# Reading mutations in a minibinder against a heme-binding protein

The binder covers a patch of the heme-binding protein from Entomomonas moraniae made of helices and neighbouring loops, where aromatic and aliphatic side chains lie among polar and charged ones. The structures and every verdict on binding come from computer modelling, not from measurement.

Target sequence: MTTDNTGFTRNITSITLACAQKLAQQAEIKARQINVPVTVAVMDASCNLVLHQRMEDALQTSIHVALNKAYSAVSFKVPTYQLAELVQPGAELYGIQHNDPRLVVFGGGFPIWLDGKLVGGLGVAGGTVAQDMQVARFALKQVLSIEI

Starting binder, 94 residues: HDYSPEEEEEMRAGDERFLKVFGKKASPKVRRRFRRLYERAERAAAAGDDRAFFLFFNLLSSYVVLHFVEDGGMSLEDASDFLLYLRRRILRRA

The predicted pose of the binder on its target:
């Protein structure tokens, strides 16, 4: 008799270092094009850091903010700019950042979905939210053909 | 450092022009929440509270993207220019 333990474990599909390196490369290309030095972070599906890349002159605060954007995107499974509405007074997630100091509730973090699976998250920090999002969206489109 | 009357008029005219164009497309709820976030960023800047300013201005920025870029047809590039203008305006008045 074979015991297969189905239902006690599951497989998790996570982003590779190779993919993260390509994302960071394309993010850097876009960041240089718009003249905004950024920090880029890629986390896997379990919120483990895969890659952290800081361009010269990227703001000191962008180091941790990029990490936290990637973390938040994986944790909430939505682009972090969408959290801004949900954290307003009277909204469902008002005050959530007090429960987890790693949460970023503003734009620049994107979940990475491949074939319906959350494989990781991308965070970009260093410019305005709109610039960070330009950089992140460019990288996702160029490497993974993701339109988010 | 006080602003000249001409500088204050330019800032007010810029704000009025933006609100005239994009405020007509936004619901009263969206406009009220935009104003609230803007005011919280202003108060944080005036208090010298850099962490609060960072939070509220980035929340304001995300709100602009959500409601004026994603829902409103503004490009991210135009949103970035507008947000840089707002940041300068808030910090110059603080």
């Amino acid at each position: 008799m074979t015991t297969d333990n189905t239902g006690f474990t599951r497989n998790i599909t996570s982003i590779t270092l190779a993919c993260a390196q390509k994302l960071a490369q394309q993010a850097e290309i876009k960041a240089r094009q718009i003249n905004v030095p950024v920090t880029v972070a890629v986390m896997d599906a379990s919120c483990n850091l895969v890659l952290h890349q800081r361009m010269e002159d990227a703001l000191q605060t962008s180091i941790h903010v990029a990490l936290n954007k990637a973390y938040s995107a994986v944790s909430f499974k939505v682009p972090t700019y969408q959290l801004a509405e949900l954290v307003q007074p009277g909204a469902e997630l008002y005050g959530i950042q007090h429960n987890d100091p790693r949460l970023v509730v503003f734009g620049g973090g994107f979940p990475i979905w491949l074939d319906g699976k959350l494989v990781g998250g991308l965070g970009v920090a260093g410019g305005t939210v709109a610039q960070d999002m330009q950089v992140a969206r460019f990288a996702l489109k160029q490497v993974l053909s993701i339109e988010i | 450092h006080d602003y000249s009357p001409e500088e204050e008029e330019e800032m007010r005219a810029g704000d009025e022009r933006f609100l005239k164009v994009f405020g007509k497309k936004a619901s009263p709820k969206v406009r009220r929440r935009f104003r609230r976030l803007y005011e919280r960023a202003e108060r944080a800047a005036a208090a010298g509270d850099d962490r609060a300013f960072f939070l509220f201005f980035n929340l304001l920025s995300s709100y602009v993207v959500l409601h004026f870029v994603e829902d409103g047809g503004m490009s991210l590039e135009d949103a970035s220019d507008f947000l840089l203008y707002l940041r300068r305006r808030i910090l110059r008045r603080a």

Each variant is built on the running best and compared with it. Mutations always refer to the binder.

## N58Q, Y63H and S80A

Q: What happens when two residues of helix 3 and one of helix 4 change together?

A: The combination is predicted to be severely damaging. Originally, N58 rests against target F106 and V129, Y63 hydrogen-bonds to target E85, and S80 hydrogen-bonds to target T128 and Q131. The variant cannot be placed reliably on the target, and no single mutation can be blamed.

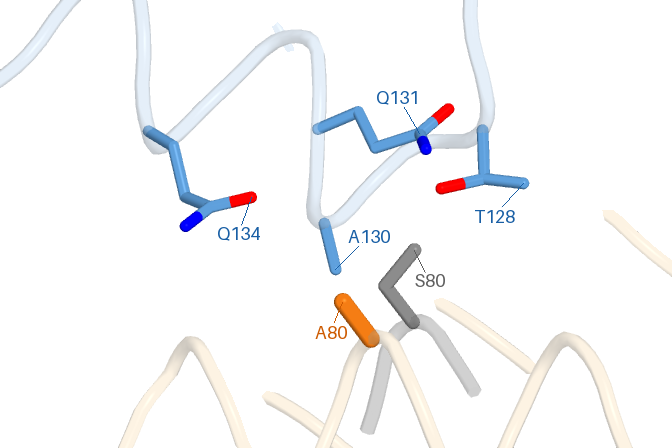
S80A beside target T128, A130, Q131 and Q134, with the old side chain gray, the new one orange and target residues blue. These views use one predicted model apiece and draw its polar contacts as dashes; the description keeps to bonds found in a majority of the models.

## A79V

Q: How does a bulkier residue fare at position 79 in helix 4?

A: It is predicted to be tolerated. Alanine and valine both only graze target A130. Binder Y63 loses its contacts with target E85, and S80 its bond to target Q131, at no evident cost. The starting design remains the running best.

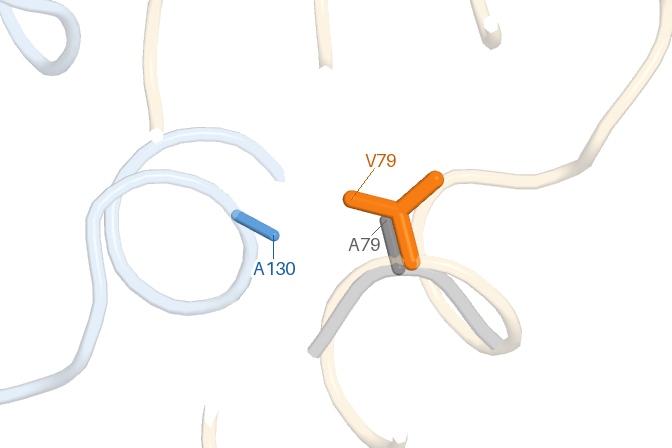
A79V next to target A130.

## L55Y

Q: What does tyrosine do in place of this helix 3 leucine?

A: The mutation is predicted to be advantageous. Leucine lies against target F106, whereas tyrosine meets target V105 and hydrogen-bonds to target Q97. A ring tipped with a hydroxyl probably suits this mix of greasy and polar neighbours. Although binder S80 loses its bond to target Q131, L55Y joins the running best.

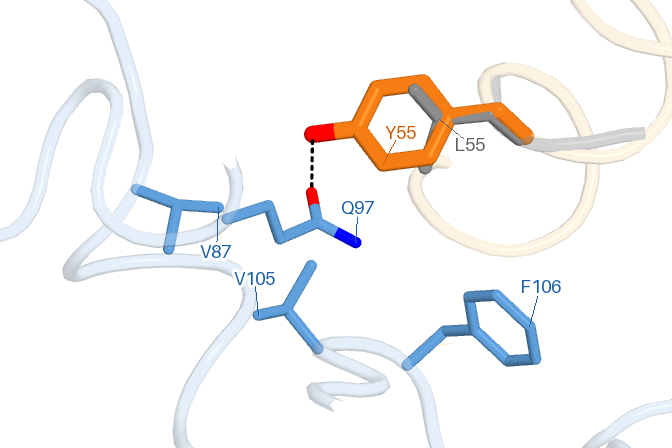
L55Y among target V87, Q97, V105 and F106.

## L76I

Q: What follows from swapping leucine for its isomer in helix 4?

A: The swap is predicted to be harmful. Leucine touches target A130, M133 and Q134, but isoleucine misses M133. Branching closer to the backbone may put its bulk in the wrong place. Leucine stays.

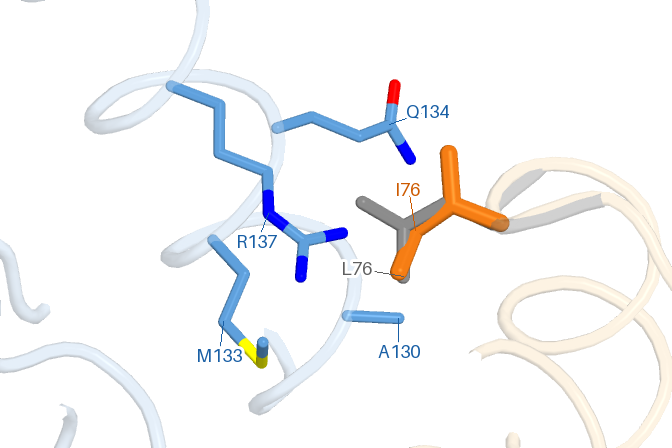
L76I with target A130, M133, Q134 and R137.

## R33N, L37H and L66F

Q: How do two mutations in helix 2 combine with one in helix 3?

A: Together they are predicted to be damaging. N33 loses arginine's salt bridge to target E85 and only brushes target Q88. H37 hydrogen-bonds to Q88, which leucine hardly reached, and F66 adds target Q82 to the existing contact with Y81. The lost charge pair may matter, but the effects cannot be separated here. None is kept.

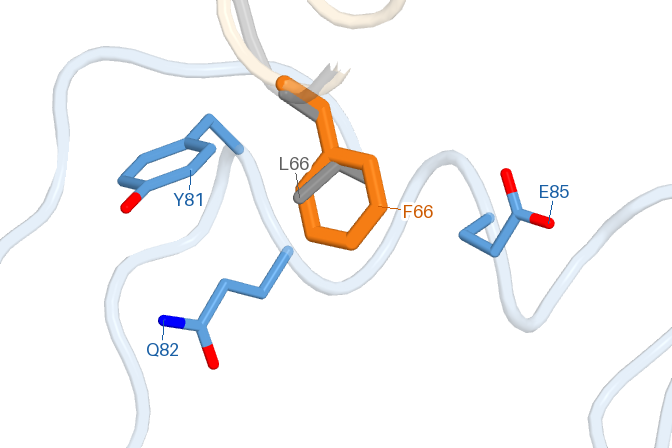
L66F near target Y81, Q82 and E85.

## L59K

Q: What does a positive charge do at position 59 in helix 3?

A: It is predicted to be very harmful. Leucine nestles against target A84, V87 and V105, while lysine leaves no trustworthy model of the complex. These nonpolar residues offer nothing to compensate a buried charge, which is the likely reason. L59 is retained.

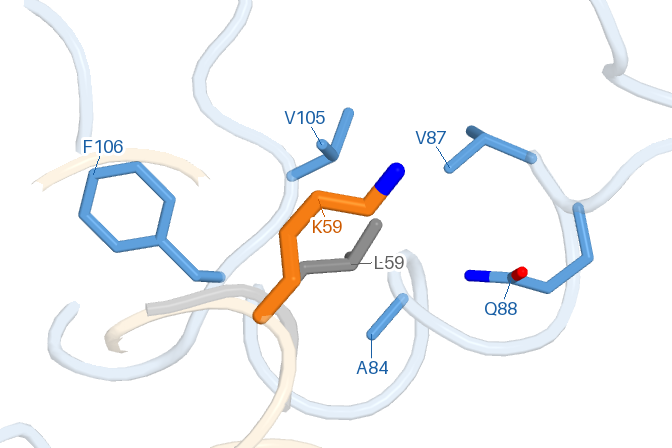
L59K with target A84, V87, Q88, V105 and F106.

## L76A

Q: What is the effect of trimming position 76?

A: Trimming is predicted to be damaging. Alanine loses target M133 and Q134 and scarcely reaches A130. Binder V65 shifts from target Y81 to A130, and S80 regains its bond to target Q131, apparently without making up the loss. The running best is unchanged.

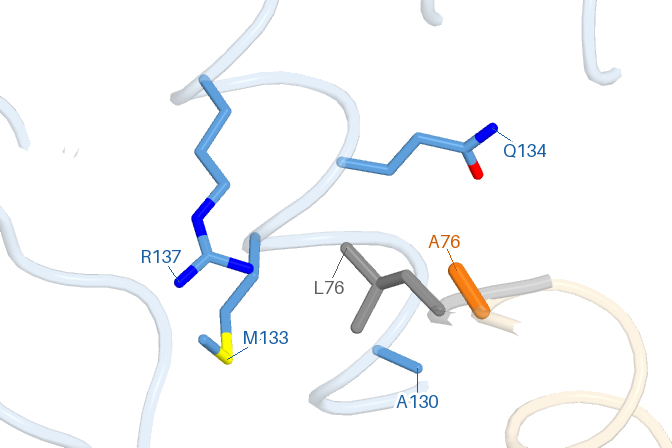
L76A facing target A130, M133, Q134 and R137.

## F54I

Q: How does an aliphatic side chain compare with this helix 3 ring?

A: Isoleucine is predicted to be harmful. Phenylalanine lies against the target's V65 and F106, while isoleucine makes no lasting contact with the target. The ring's reach seems to matter beyond its greasiness, and F54 stays.

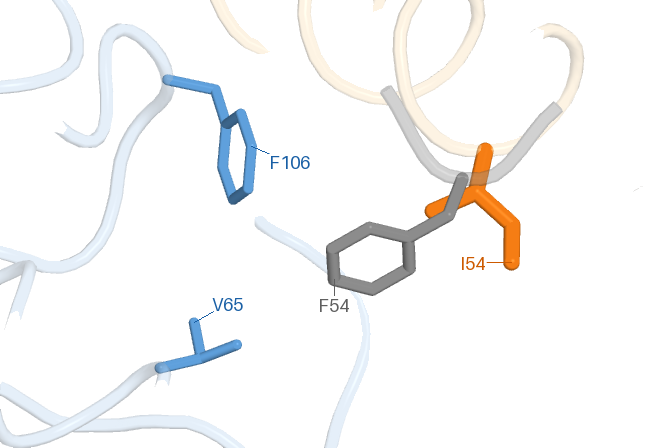
F54I beside the target's V65 and F106.

## E70L

Q: What happens when this loop glutamate becomes nonpolar?

A: The change is predicted to be damaging. Leucine keeps the contact with target Y81 but cannot form glutamate's salt bridge to target R137, the probable cost. Binder V65 also leaves Y81, while binder E77 gains contact with target Q134. The mutation is dropped.

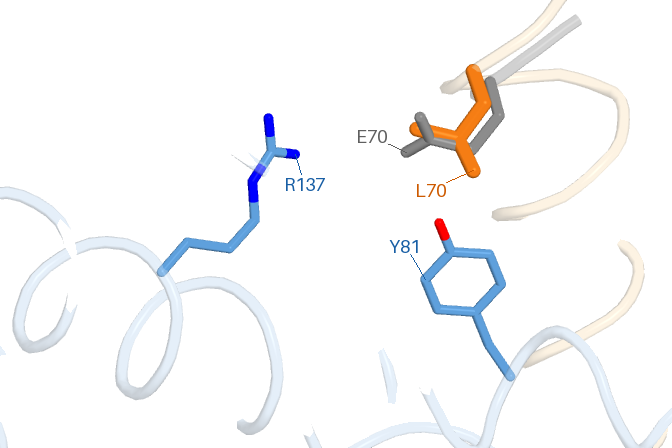
E70L with target Y81 and R137.

## L76M

Q: How does methionine fare at position 76?

A: It is predicted to be harmless, with no clear gain. Like leucine, it touches target A130, M133 and Q134. Isoleucine and alanine both miss M133, so reaching that residue appears to be what counts. The running best keeps leucine.

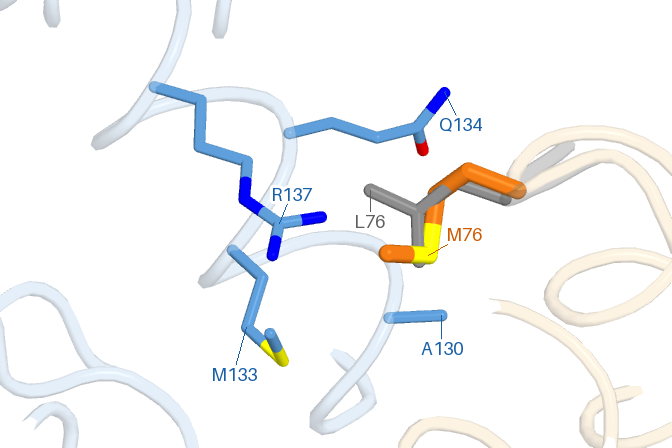
L76M among target A130, M133, Q134 and R137.

## V65L

Q: What does one extra carbon do at the binder's position 65 in helix 3?

A: It is predicted to be highly damaging. Valine touches target Y81 and M133, whereas leucine trades Y81 for A130. Binder F54 also loses the target's V65. A tight fit may be disturbed, though these modest shifts do not explain so large an effect. Valine stays.

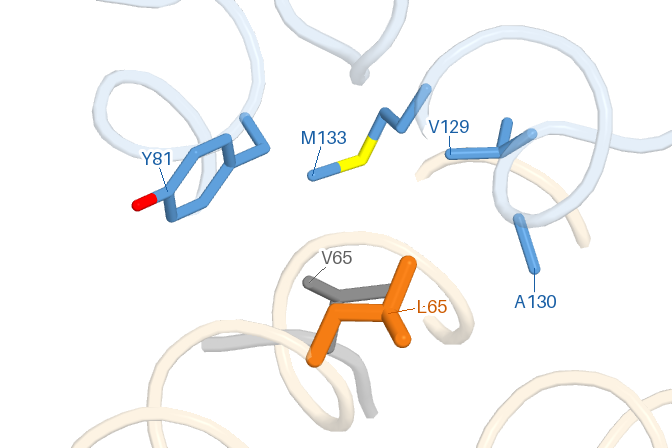
V65L with target Y81, V129, A130 and M133.

## S80D

Q: What does an acidic side chain bring to position 80 in helix 4?

A: Aspartate is predicted to be helpful. In the running best, serine only skims target T128, A130, Q131 and Q134. Aspartate hydrogen-bonds to T128 and sits against both T128 and A130, plausibly because its carboxylate reaches farther and accepts hydrogen bonds well. Binder R33 gains a bond to the backbone of target P89, while F54 loses the target's V65. S80D is carried forward.

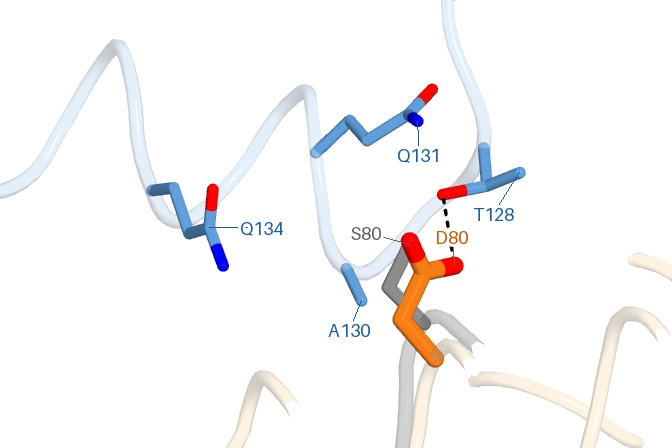
S80D beside target T128, A130, Q131 and Q134.

## N58Q, A79V and D80A

Q: How do these mutations in helices 3 and 4 act together?

A: The set is predicted to be very harmful. Q58 keeps asparagine's contacts with target F106 and V129, and position 79 has no steady contact either way. A80 loses the hydrogen bond to target T128. Binder L84 also leaves T128, R33 and Y63 lose contacts at target P89 and Q88 respectively, and L76 gains target R137. Loosening around T128 is a plausible but unisolated cause. All are discarded.

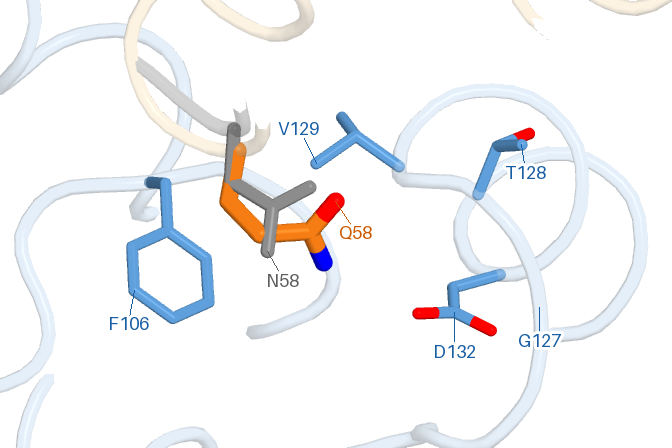
N58Q with target F106, G127, T128, V129 and D132.

## L66F

Q: What does phenylalanine at position 66 do on its own?

A: Alone, it is predicted to be damaging. Leucine touches target Y81, and the ring spreads onto Q82 and E85 as well, while binder Y63 loses target A84. The added bulk may displace its neighbour, so a wider footprint need not mean a better fit. L66 remains.

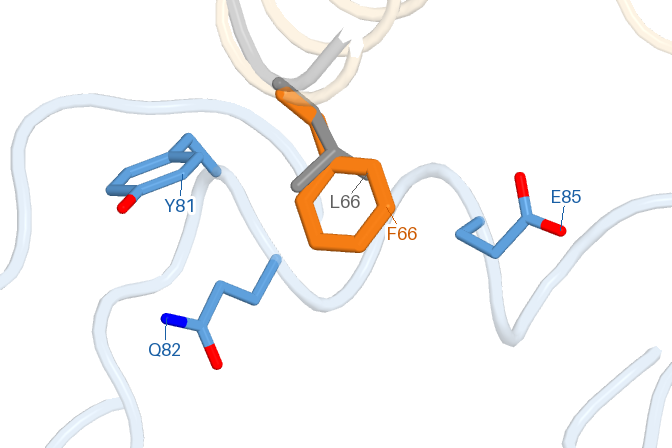
L66F against target Y81, Q82 and E85.

## N58Q, E70P and D80A

Q: What happens when a loop proline accompanies N58Q and D80A?

A: This variant is predicted to be severely harmful. Q58 still meets target F106 and V129, but P70 loses target Y81 and the R137 salt bridge, and A80 loses the T128 bond. Binder R33, Y55 and Y63 also shed contacts. Every variant with Q58 and A80 so far fares badly, but the two are never separated. The running best stands.

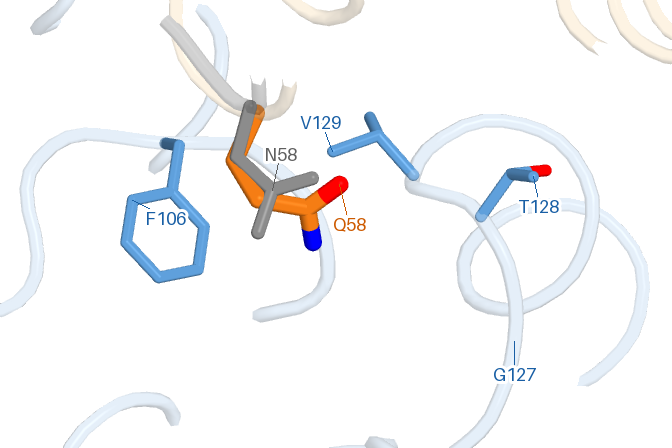
N58Q near target F106, G127, T128 and V129.

## V69E, E70K and D71P

Q: What comes of rewriting three adjacent loop residues?

A: The rewrite is predicted to be advantageous. K70 gives up glutamate's contacts with target Y81 and R137, but E69 now forms the salt bridge to R137, from a position where valine had no steady contact. Neither D71 nor P71 engages the target, though proline may stiffen the loop. The acidic partner can apparently move, but no mutation earns the credit alone. All three enter the running best.

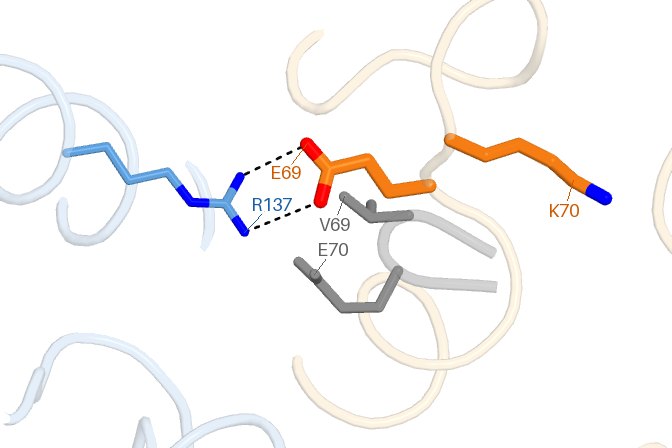
E70K and V69E near target R137, with the old binder laid onto the new pose.

## The resulting design

The best design overall carries L55Y, V69E, E70K, D71P and S80D. It is predicted to bind far better than the start, and its interface is modelled with confidence.

Final sequence: HDYSPEEEEEMRAGDERFLKVFGKKASPKVRRRFRRLYERAERAAAAGDDRAFFYFFNLLSSYVVLHFEKPGGMSLEDADDFLLYLRRRILRRA

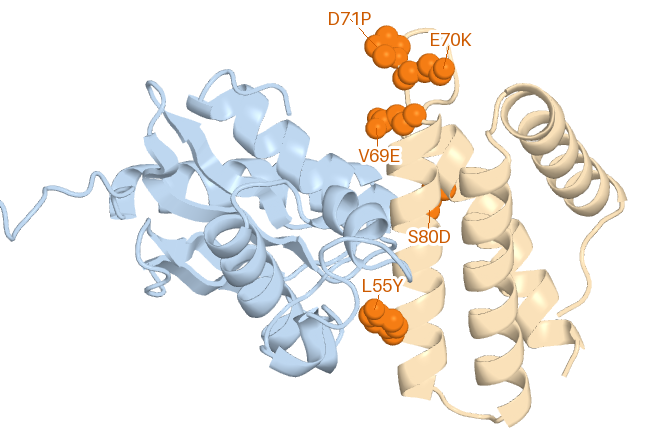
The whole final complex, with the target pale blue, the binder pale orange and side chains that differ from the start as orange spheres.

## What this target wants

The predictions favor a closely fitted, largely nonpolar helix 3. That means an aromatic ring at binder position 54 against target F106, leucine at 59 against A84, V87 and V105, compact valine at 65 against Y81 and M133, and leucine at 66 against Y81. On helix 4, position 76 suits leucine or methionine reaching target M133.

Around this core, they favor specific polar partners: tyrosine at 55 for target Q97, aspartate at 80 for target T128, and a loop glutamate for target R137. Binder R33 and H67 also pair with target E85, though neither is tested alone.

The predictions disfavor lysine at 59, isoleucine at 54, extra bulk at 65 or 66, and alanine or isoleucine at 76. They also argue against leaving target R137 without an acidic partner, and against combining glutamine at 58 with alanine at 80.